The target was a CBS domain-containing protein from Desulfuromonas, possibly one domain of a longer chain. The site combined a helical surface with neighboring loops, and the binder was a 123-residue nanobody. All structures and binding outcomes here came from computation, not measurement.

Target sequence: MDVSTCMRKTVVLAEPDCDFVCLLHKIAAPTPRLAYIVNKDRTLIGVVSARDLLKEVMPSYMNAHLARSISDGADYLKRQAEKARHRCARDIMVKKVISLHPHHQLLQADAIFAERGFNTLPVVDVDNKIIGEITRVDILVHLIGDPFTYNYDGVMDLSQ

Starting nanobody: QVQLVESGGGLVQAGGSLRLSCAASGRSISIYTMAWFRQAPGKEREFVAAVNNNGSTNYADSVKGRFTISRDNAKNTVFLQMNSLKPEDTAVYYCAATLYTNLDLDEEDYDYWGQGTQVTVSS

Predicted starting complex, target first:
């Protein structure tokens, strides 16, 4: 039982020139996604998450001294966001990636999730071209079954 | 945890060949990028070759065409075939492993290391 049986073939792709707003648009779905940064031939060169985008805006460390020096945190964040607009995927992306192949076993995939605390991994072919992604939930759905075949109370609209 | 043990080093005449082995235990190497590094006396450790979990390889320019890295996941072993050896190939050779699948990684990107095996190439 291998990765090819569980992987999703729909992924979010971006070119290295996709800027901050382009990246945000691609990953701002109802559920958070990773954007896979690819060359024109679909070779995987990096990954961008919402966390990576937030690092362009949020301070990496907040302490009492930094907090006291910022008289209006909203103005600070707005200024940082404006600077971030000039950054592209090639500047923001995580370049050191962990990927799987379709022939890897599900137990091997889960070993990576367990060791690194990841929930999602790209799947590439022998030429390092992205062909899908696999999540820990995809493994569970394959082993246990699709939760959407059951009636559960789970989603409530609290705006009312 | 993966444990790595190198073997196959020794003394060889220039122009000769050696085959290094790296036996892994604790976990399957099938998900790891495996690499060889080497360190000559008085020098910094340098990259030699890598093979990722998909079989793609990268070599240092100084060894291209002479060295071949390969992996046997069933035996949990990585090999370095070294041909046309030169005195400048004299070093301690280390096997290393990482989950990153990039082929252009630095030594700090490797999490697991062997103890090394000495290769000495005489004139």
């Amino acid at each position: 039982m291998d990765v090819s049986t569980c992987m999703r073939k729909t992924v979010v792709l971006a070119e290295p020139d996709c800027d901050f707003v382009c990246l945000l648009h691609k990953i701002a779905a109802p559920t958070p996604r990773l954007a896979y940064i690819v060359n024109k031939d679909r070779t995987l060169i990096g990954v961008v998450s919402a966390r990576d985008l937030l690092k362009e805006v949020m301070p990496s460390y907040m302490n009492a001294h930094l907090a006291r020096s910022i008289s209006d945190g909203a103005d600070y964040l707005k200024r940082q966001a404006e600077k971030a607009r000039h950054r592209c995927a090639r500047d923001i992306m995580v370049k050191k990636v962990i990927s799987l192949h379709p022939h890897h076993q599900l137990l091997q995939a889960d070993a990576i999730f367990a060791e690194r605390g990841f929930n999602t991994l790209p799947v590439v072919d022998v030429d390092n071209k992205i062909i899908g992604e696999i999540t820990r939930v995809d493994i569970l759905v394959h082993l246990i079954g699709d939760p959407f075949t059951y009636n559960y109370d789970g989603v409530m609209d609290l705006s009312q | 945890q993966v444990q790595l043990v190198e073997s196959g080093g020794g003394l060889v005449q220039a122009g000769g060949s050696l085959r290094l082995s790296c036996a892994a235990s604790g976990r399957s190497i099938s998900i790891y990028t495996m690499a060889w590094f080497r360190q000559a006396p008085g020098k910094e450790r340098e990259f030699v070759a890598a093979v990722n979990n998909n079989g793609s390889t990268n070599y240092a320019d100084s060894v291209k065409g002479r060295f071949t890295i390969s992996r046997d996941n069933a035996k949990n072993t990585v090999f370095l075939q070294m041909n046309s050896l030169k005195p400048e190939d004299t070093a301690v050779y280390y096997c290393a492993a990482t989950l990153y699948t990039n082929l252009d990684l630095d030594e700090e990107d490797y999490d697991y290391w062997g103890q090394g095996t000495q290769v000495t190439v005489s004139s």

Numbering runs sequentially along each chain and follows no antibody scheme. The nanobody's CDR1 lay against the target helix spanning Gln108 to Arg116, CDR2 near target His101, His104 and Val126, and CDR3 along target Lys95 to Ser99, also reaching the helix. Each mutant was made from the best design so far, initially the starting nanobody.

The first mutant, Asn53 to Tyr with Asn54 to Asp in CDR2, was predicted to bind far more weakly than the start. The two asparagines had hydrogen bonded to target His101 and to the backbone of Ser99, Asp125 and Val126. The mutant could not be placed reliably, so extra bulk and a negative charge near target Asp125 were only suspects.

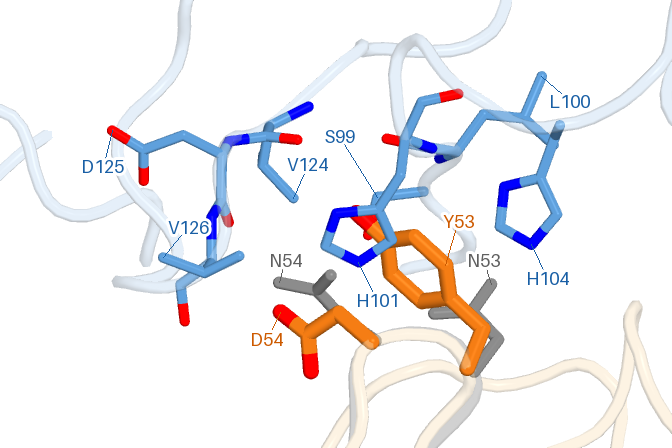
Asn53 to Tyr and Asn54 to Asp laid onto the earlier pose near target Ser99, His101, His104 and Asp125, with old side chains gray, new ones orange and target residues blue. Only one of the repeated predictions is pictured each time, with dashes for its possible hydrogen bonds; the description keeps to bonds found in a majority of the models.

The predicted effect of Ser28 to His in CDR1 with Ser56 to Arg in CDR2 was an improvement. Position 28 only grazed target Gln108 before and after. Ser56 had brushed target Val126, whereas the longer arginine rested against Asn128. That reach may have helped, although binder Thr101 lost a hydrogen bond to the backbone of target Ser99. Both substitutions were carried forward.

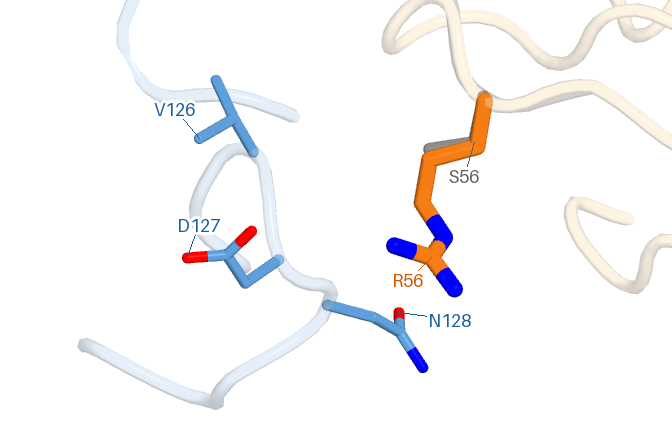
Ser56 to Arg beside target Val126, Asp127 and Asn128.

Applied to this new design, Ile31 to Thr in CDR1 with Leu99 to Phe in CDR3 strongly disfavored predicted binding. Thr31 retained isoleucine's contacts with target Gln108 and Ile112 and added His104, while Phe99 touched the same residues as leucine. The contacts did not explain the drop, and the pair was discarded.

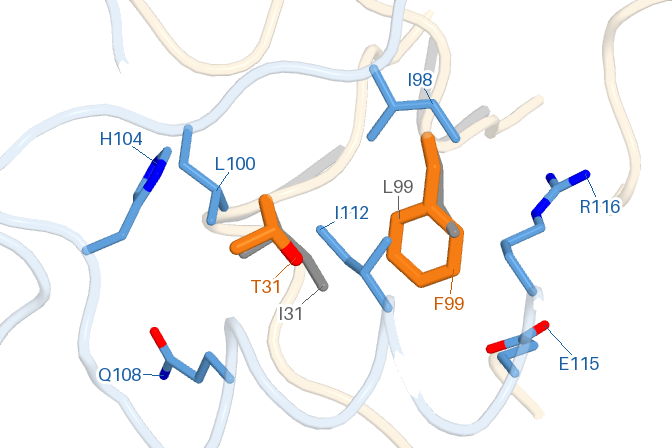
Leu99 to Phe and Ile31 to Thr near target Ile98, His104, Gln108 and Ile112.

Leu99 to Phe with Tyr112 to Arg, both in CDR3, gave stronger predicted binding than the best design so far. Phe99 again sat against target Ile98, Ile112, Glu115 and Arg116, where a larger ring could plausibly bury more surface. Arg112 gave up tyrosine's hydrogen bond to target Glu115 and found no lasting partner, but CDR1 gained packing along the helix. Both substitutions were kept. Since Phe99 was accepted here, Thr31 became the likelier cause of the previous drop, perhaps because it put a hydroxyl beside greasy target Ile112.

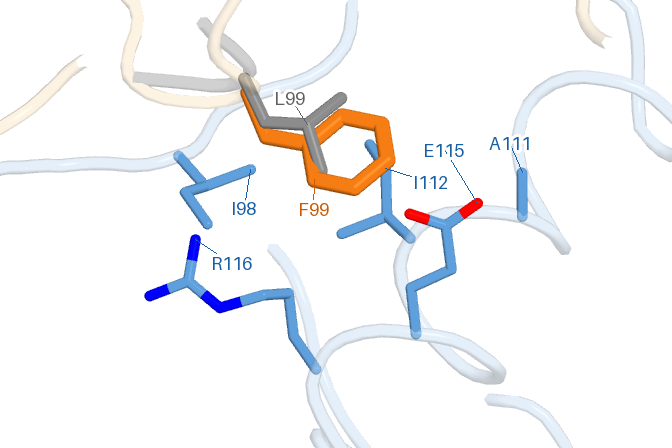
Leu99 to Phe among target Ile98, Ala111, Ile112, Glu115 and Arg116.

For Tyr100 to Phe with Asn102 to Val in CDR3, the computed effect was a reduction in binding. Phe100 still lay against target Lys96 and Ile98 but lost the Val97 contact and the hydrogen bond to Arg116. Valine could not reproduce Asn102's hydrogen bonds to the backbone of target Lys95 and Val97. Either polar loss could have mattered, and neither substitution was kept.

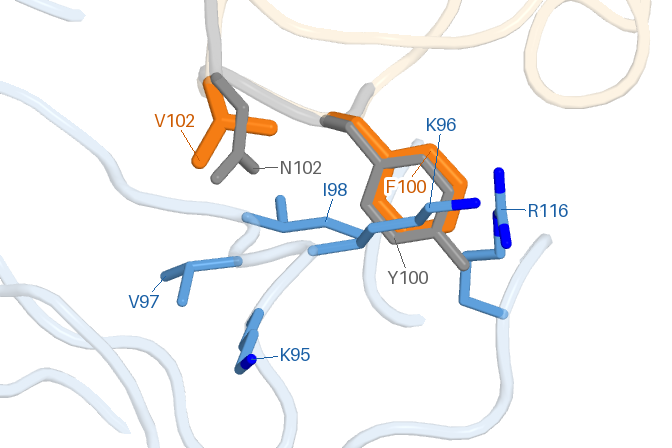
Tyr100 to Phe and Asn102 to Val beside target Lys95 to Ile98 and Arg116.

Arg27 to Lys in CDR1 with Asn53 to Ser was predicted to disfavor binding heavily. Lysine preserved the charge but lost arginine's salt bridge to target Glu115 and its packing on Ala111. Binder Arg112 took up a bridge to Glu115, without rescuing the mutant. The shorter Ser53 merely skimmed target Ser99 and His104, where asparagine had been hydrogen bonded. Shape and reach seemed to matter beyond charge or polarity.

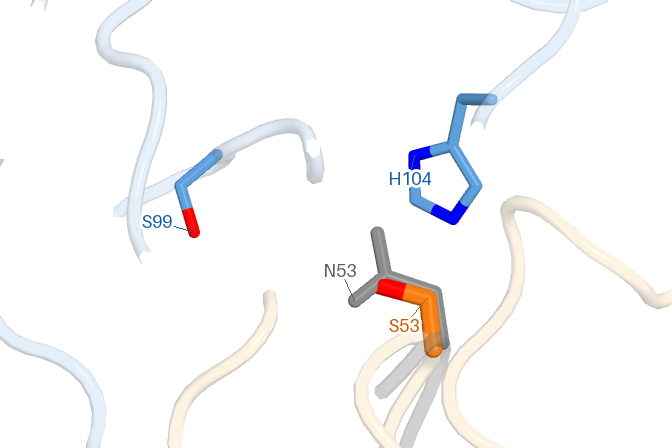
Asn53 to Ser beside target Ser99 and His104.

Compared with the best design so far, Tyr32 to Leu in CDR1 with Tyr100 to Arg was far weaker in the prediction. No dependable binding pose emerged. Tyr32 had by then been only lightly touching target Glu115, so suspicion fell more on Arg100, which replaced a packed ring with a positive charge near target Lys96 and Arg116.

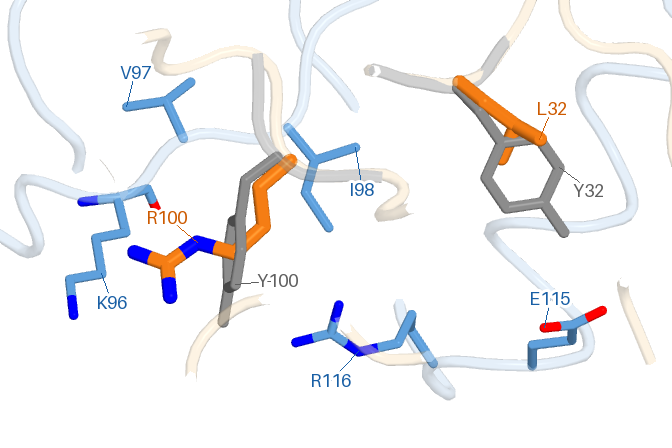
Tyr100 to Arg and Tyr32 to Leu laid onto the earlier pose near target Lys96, Ile98, Glu115 and Arg116.

The modelled effect of Thr101 to Ser with Asp106 to Pro in CDR3 was a reduction in binding. Ser101 kept the main-chain pairing with target Val97 and hydrogen bonded to Ser99, but lost threonine's packing on Ser99 and its other bond to Val97. Asp106 had only brushed target Lys96, and proline made no stable contact. The missing methyl group or a stiffer loop could have been responsible.

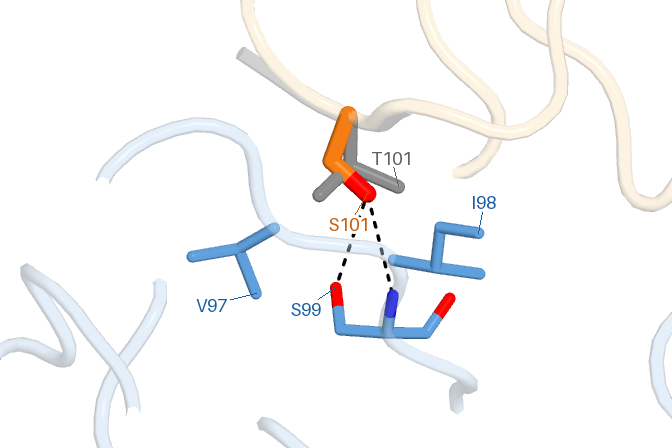
Thr101 to Ser against target Val97, Ile98 and Ser99.

Tyr100 to His with Asn102 to Ala strongly disfavored computed binding. The mutant had no trustworthy pose to inspect. Histidine offered a smaller, more polar ring for target Lys96 to Ile98, and alanine had no amide for the target backbone, so two neighboring anchors may have weakened together.

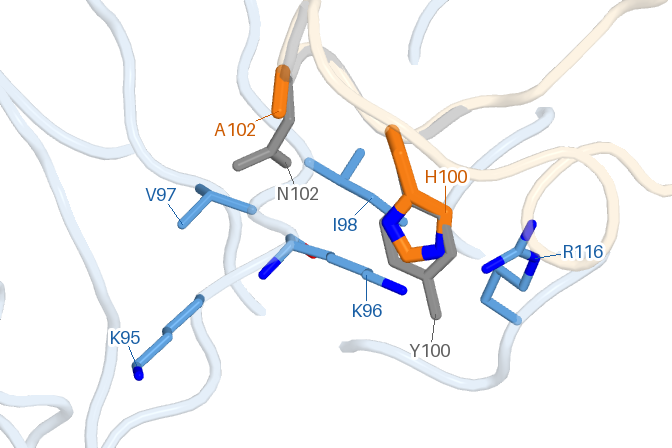
Tyr100 to His and Asn102 to Ala near target Lys95 to Ile98 and Arg116.

Ile31 to Gln with Arg56 to Gly was predicted to be much weaker than the best design so far. Its placement was uncertain. Ile31 had nestled against target His104, Gln108, Ala109 and Ile112, whereas Arg56 was now only grazing Val126. As with threonine, a polar group at 31 looked the likelier problem, though glycine could also have loosened CDR2.

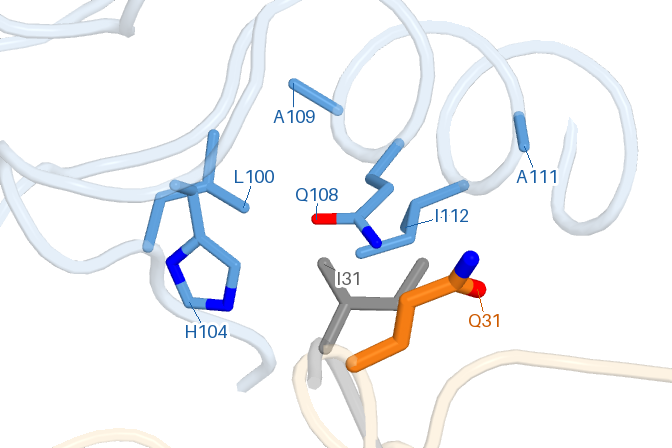
Ile31 to Gln near target His104, Gln108, Ala109 and Ile112.

The predicted effect of Asn54 to Ile with Arg56 to Ser was an improvement. Asn54 had touched target His101 and hydrogen bonded to the backbone of Asp125. Isoleucine traded that bond for packing across His101, Val126 and Asn128, suggesting that this patch suited a nonpolar side chain. Position 56, back to its original serine, remained marginal. Both substitutions were carried forward.

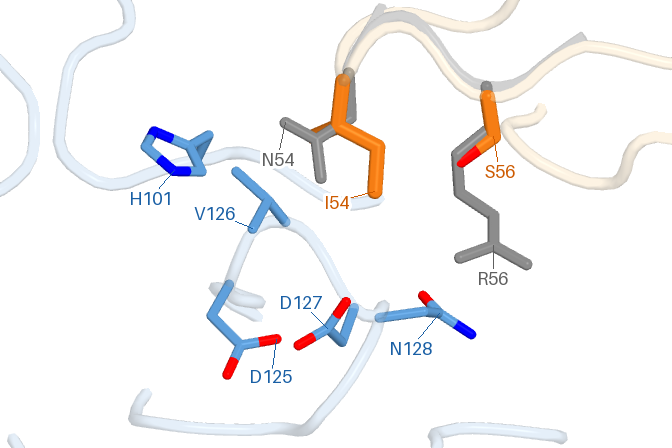
Asn54 to Ile and Arg56 to Ser near target His101, Val126 and Asn128.

Applied to that design, Asn53 to Asp with Tyr100 to Lys sharply disfavored predicted binding, and the complex could not be modelled with confidence. Aspartate lacked the amide donor that Asn53 presumably offered the backbone of target Ser99. Lysine removed the ring lying on target Ile98 and brought a like charge toward Lys96.

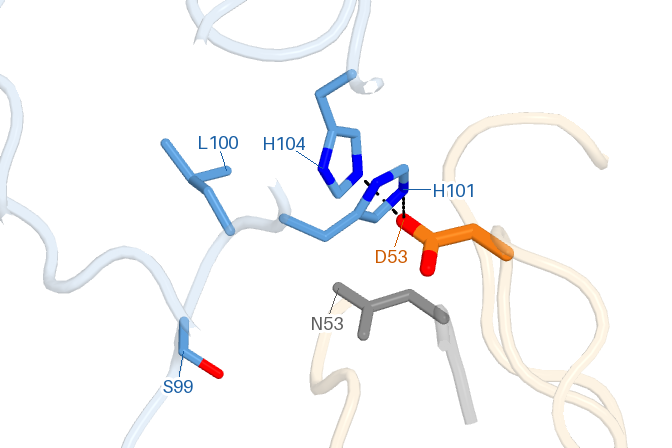
Asn53 to Asp near target Ser99, His101 and His104.

Ile54 to Glu with Leu105 to Gln in CDR3 was far weaker in the computation than the best design so far. No reliable pose was found. Both substitutions made a hydrophobic contact polar: Ile54 had covered target Val126, and Leu105 had leaned on Lys96. Like the earlier aspartate, Glu54 might also have been repelled by target Asp125.

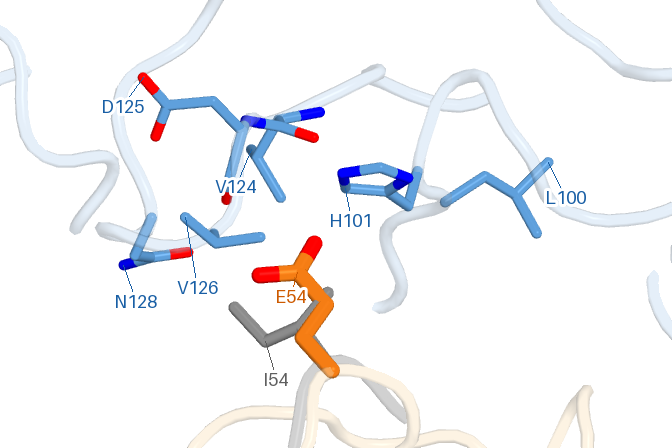
Ile54 to Glu laid onto the earlier pose near target His101, Asp125, Val126 and Asn128.

For Tyr32 to His with Asp109 to Tyr in CDR3, the expected effect was a reduction in binding. Tyr109 still packed against target Lys96 but could not form aspartate's salt bridge, the most apparent loss. His32 gave up only a faint contact with target Glu115.

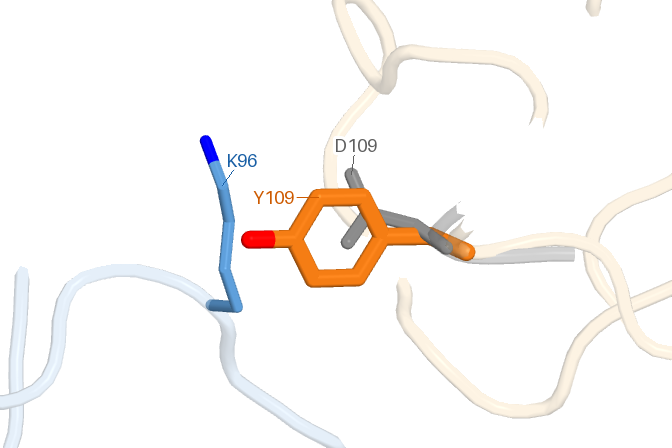
Asp109 to Tyr beside target Lys96.

Ser30 to Val in CDR1 with Phe99 to Gly strongly disfavored modelled binding. Val30 touched target Gln108 but lost the hydrogen bonds to it and to His104. Glycine left the patch around target Ile98, Ala111 and Ile112 largely uncovered, and CDR1 shed packing too. New contacts from binder Tyr32, Ile54 and Ser56 did not compensate.

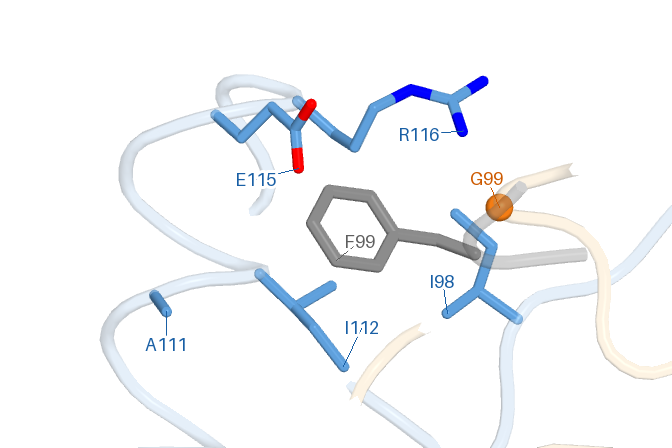
Phe99 to Gly near target Ile98, Ala111, Ile112, Glu115 and Arg116.

Against the best design so far, Phe99 to Met with Tyr100 to Arg was predicted to bind much more weakly. Both rings that had contacted target Ile98 were gone, and the pose was unresolved. Every mutant with a positive charge at 100 had fared badly, so this said little about methionine itself.

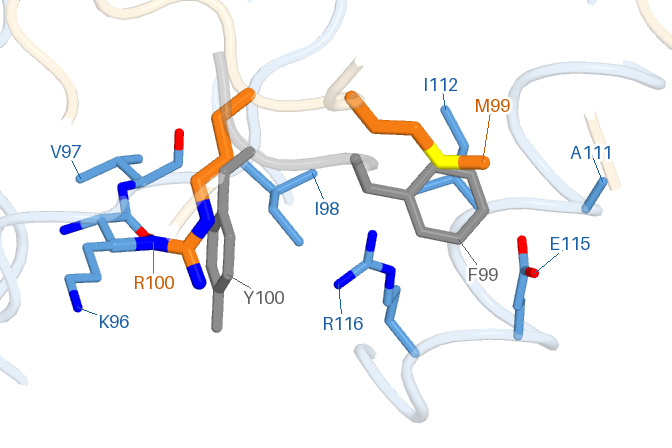
Phe99 to Met and Tyr100 to Arg near target Lys96, Ile98, Ile112 and Arg116.

The best design overall carried Ser28 to His, Asn54 to Ile, Leu99 to Phe and Tyr112 to Arg. It had a confidently modelled interface and was predicted to bind far better than the start.

Final nanobody: QVQLVESGGGLVQAGGSLRLSCAASGRHISIYTMAWFRQAPGKEREFVAAVNNIGSTNYADSVKGRFTISRDNAKNTVFLQMNSLKPEDTAVYYCAATFYTNLDLDEEDYDRWGQGTQVTVSS

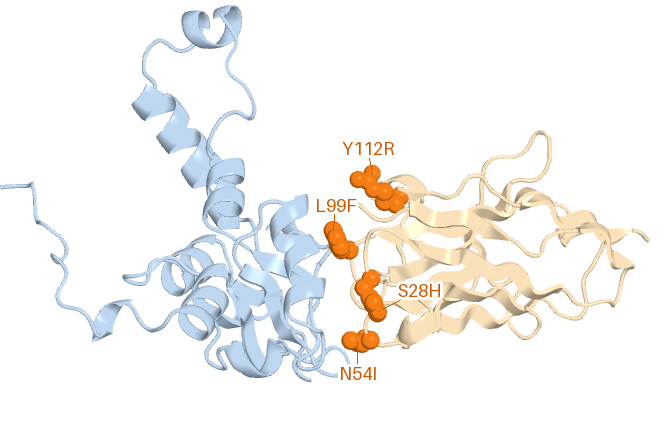
The whole final complex, with the target pale blue, the binder pale orange and side chains differing from the start as orange spheres.

Because substitutions came in pairs, preferences at single positions remained inferences. The predictions favored nonpolar side chains at three binder positions: Ile31 against the target helix, Phe99 between target Ile98 and Ile112, and Ile54 over target His101 and Val126. They also favored keeping binder Tyr100 on target Lys96 and Ile98, with Leu105 alongside Lys96.

Around that packing, the favored designs retained binder Asn53, Thr101 and Asn102 for hydrogen bonds to the target backbone, and Ser30 for target Gln108. Binder Arg27 and Asp109 supplied the charges for target Glu115 and Lys96, while positions 28, 56 and 112 made little direct contact. The predictions argued against polar groups at binder position 31, acids at 53 or 54, a positive charge at 100, and trimming the side chains at 53, 99, 101 or 102.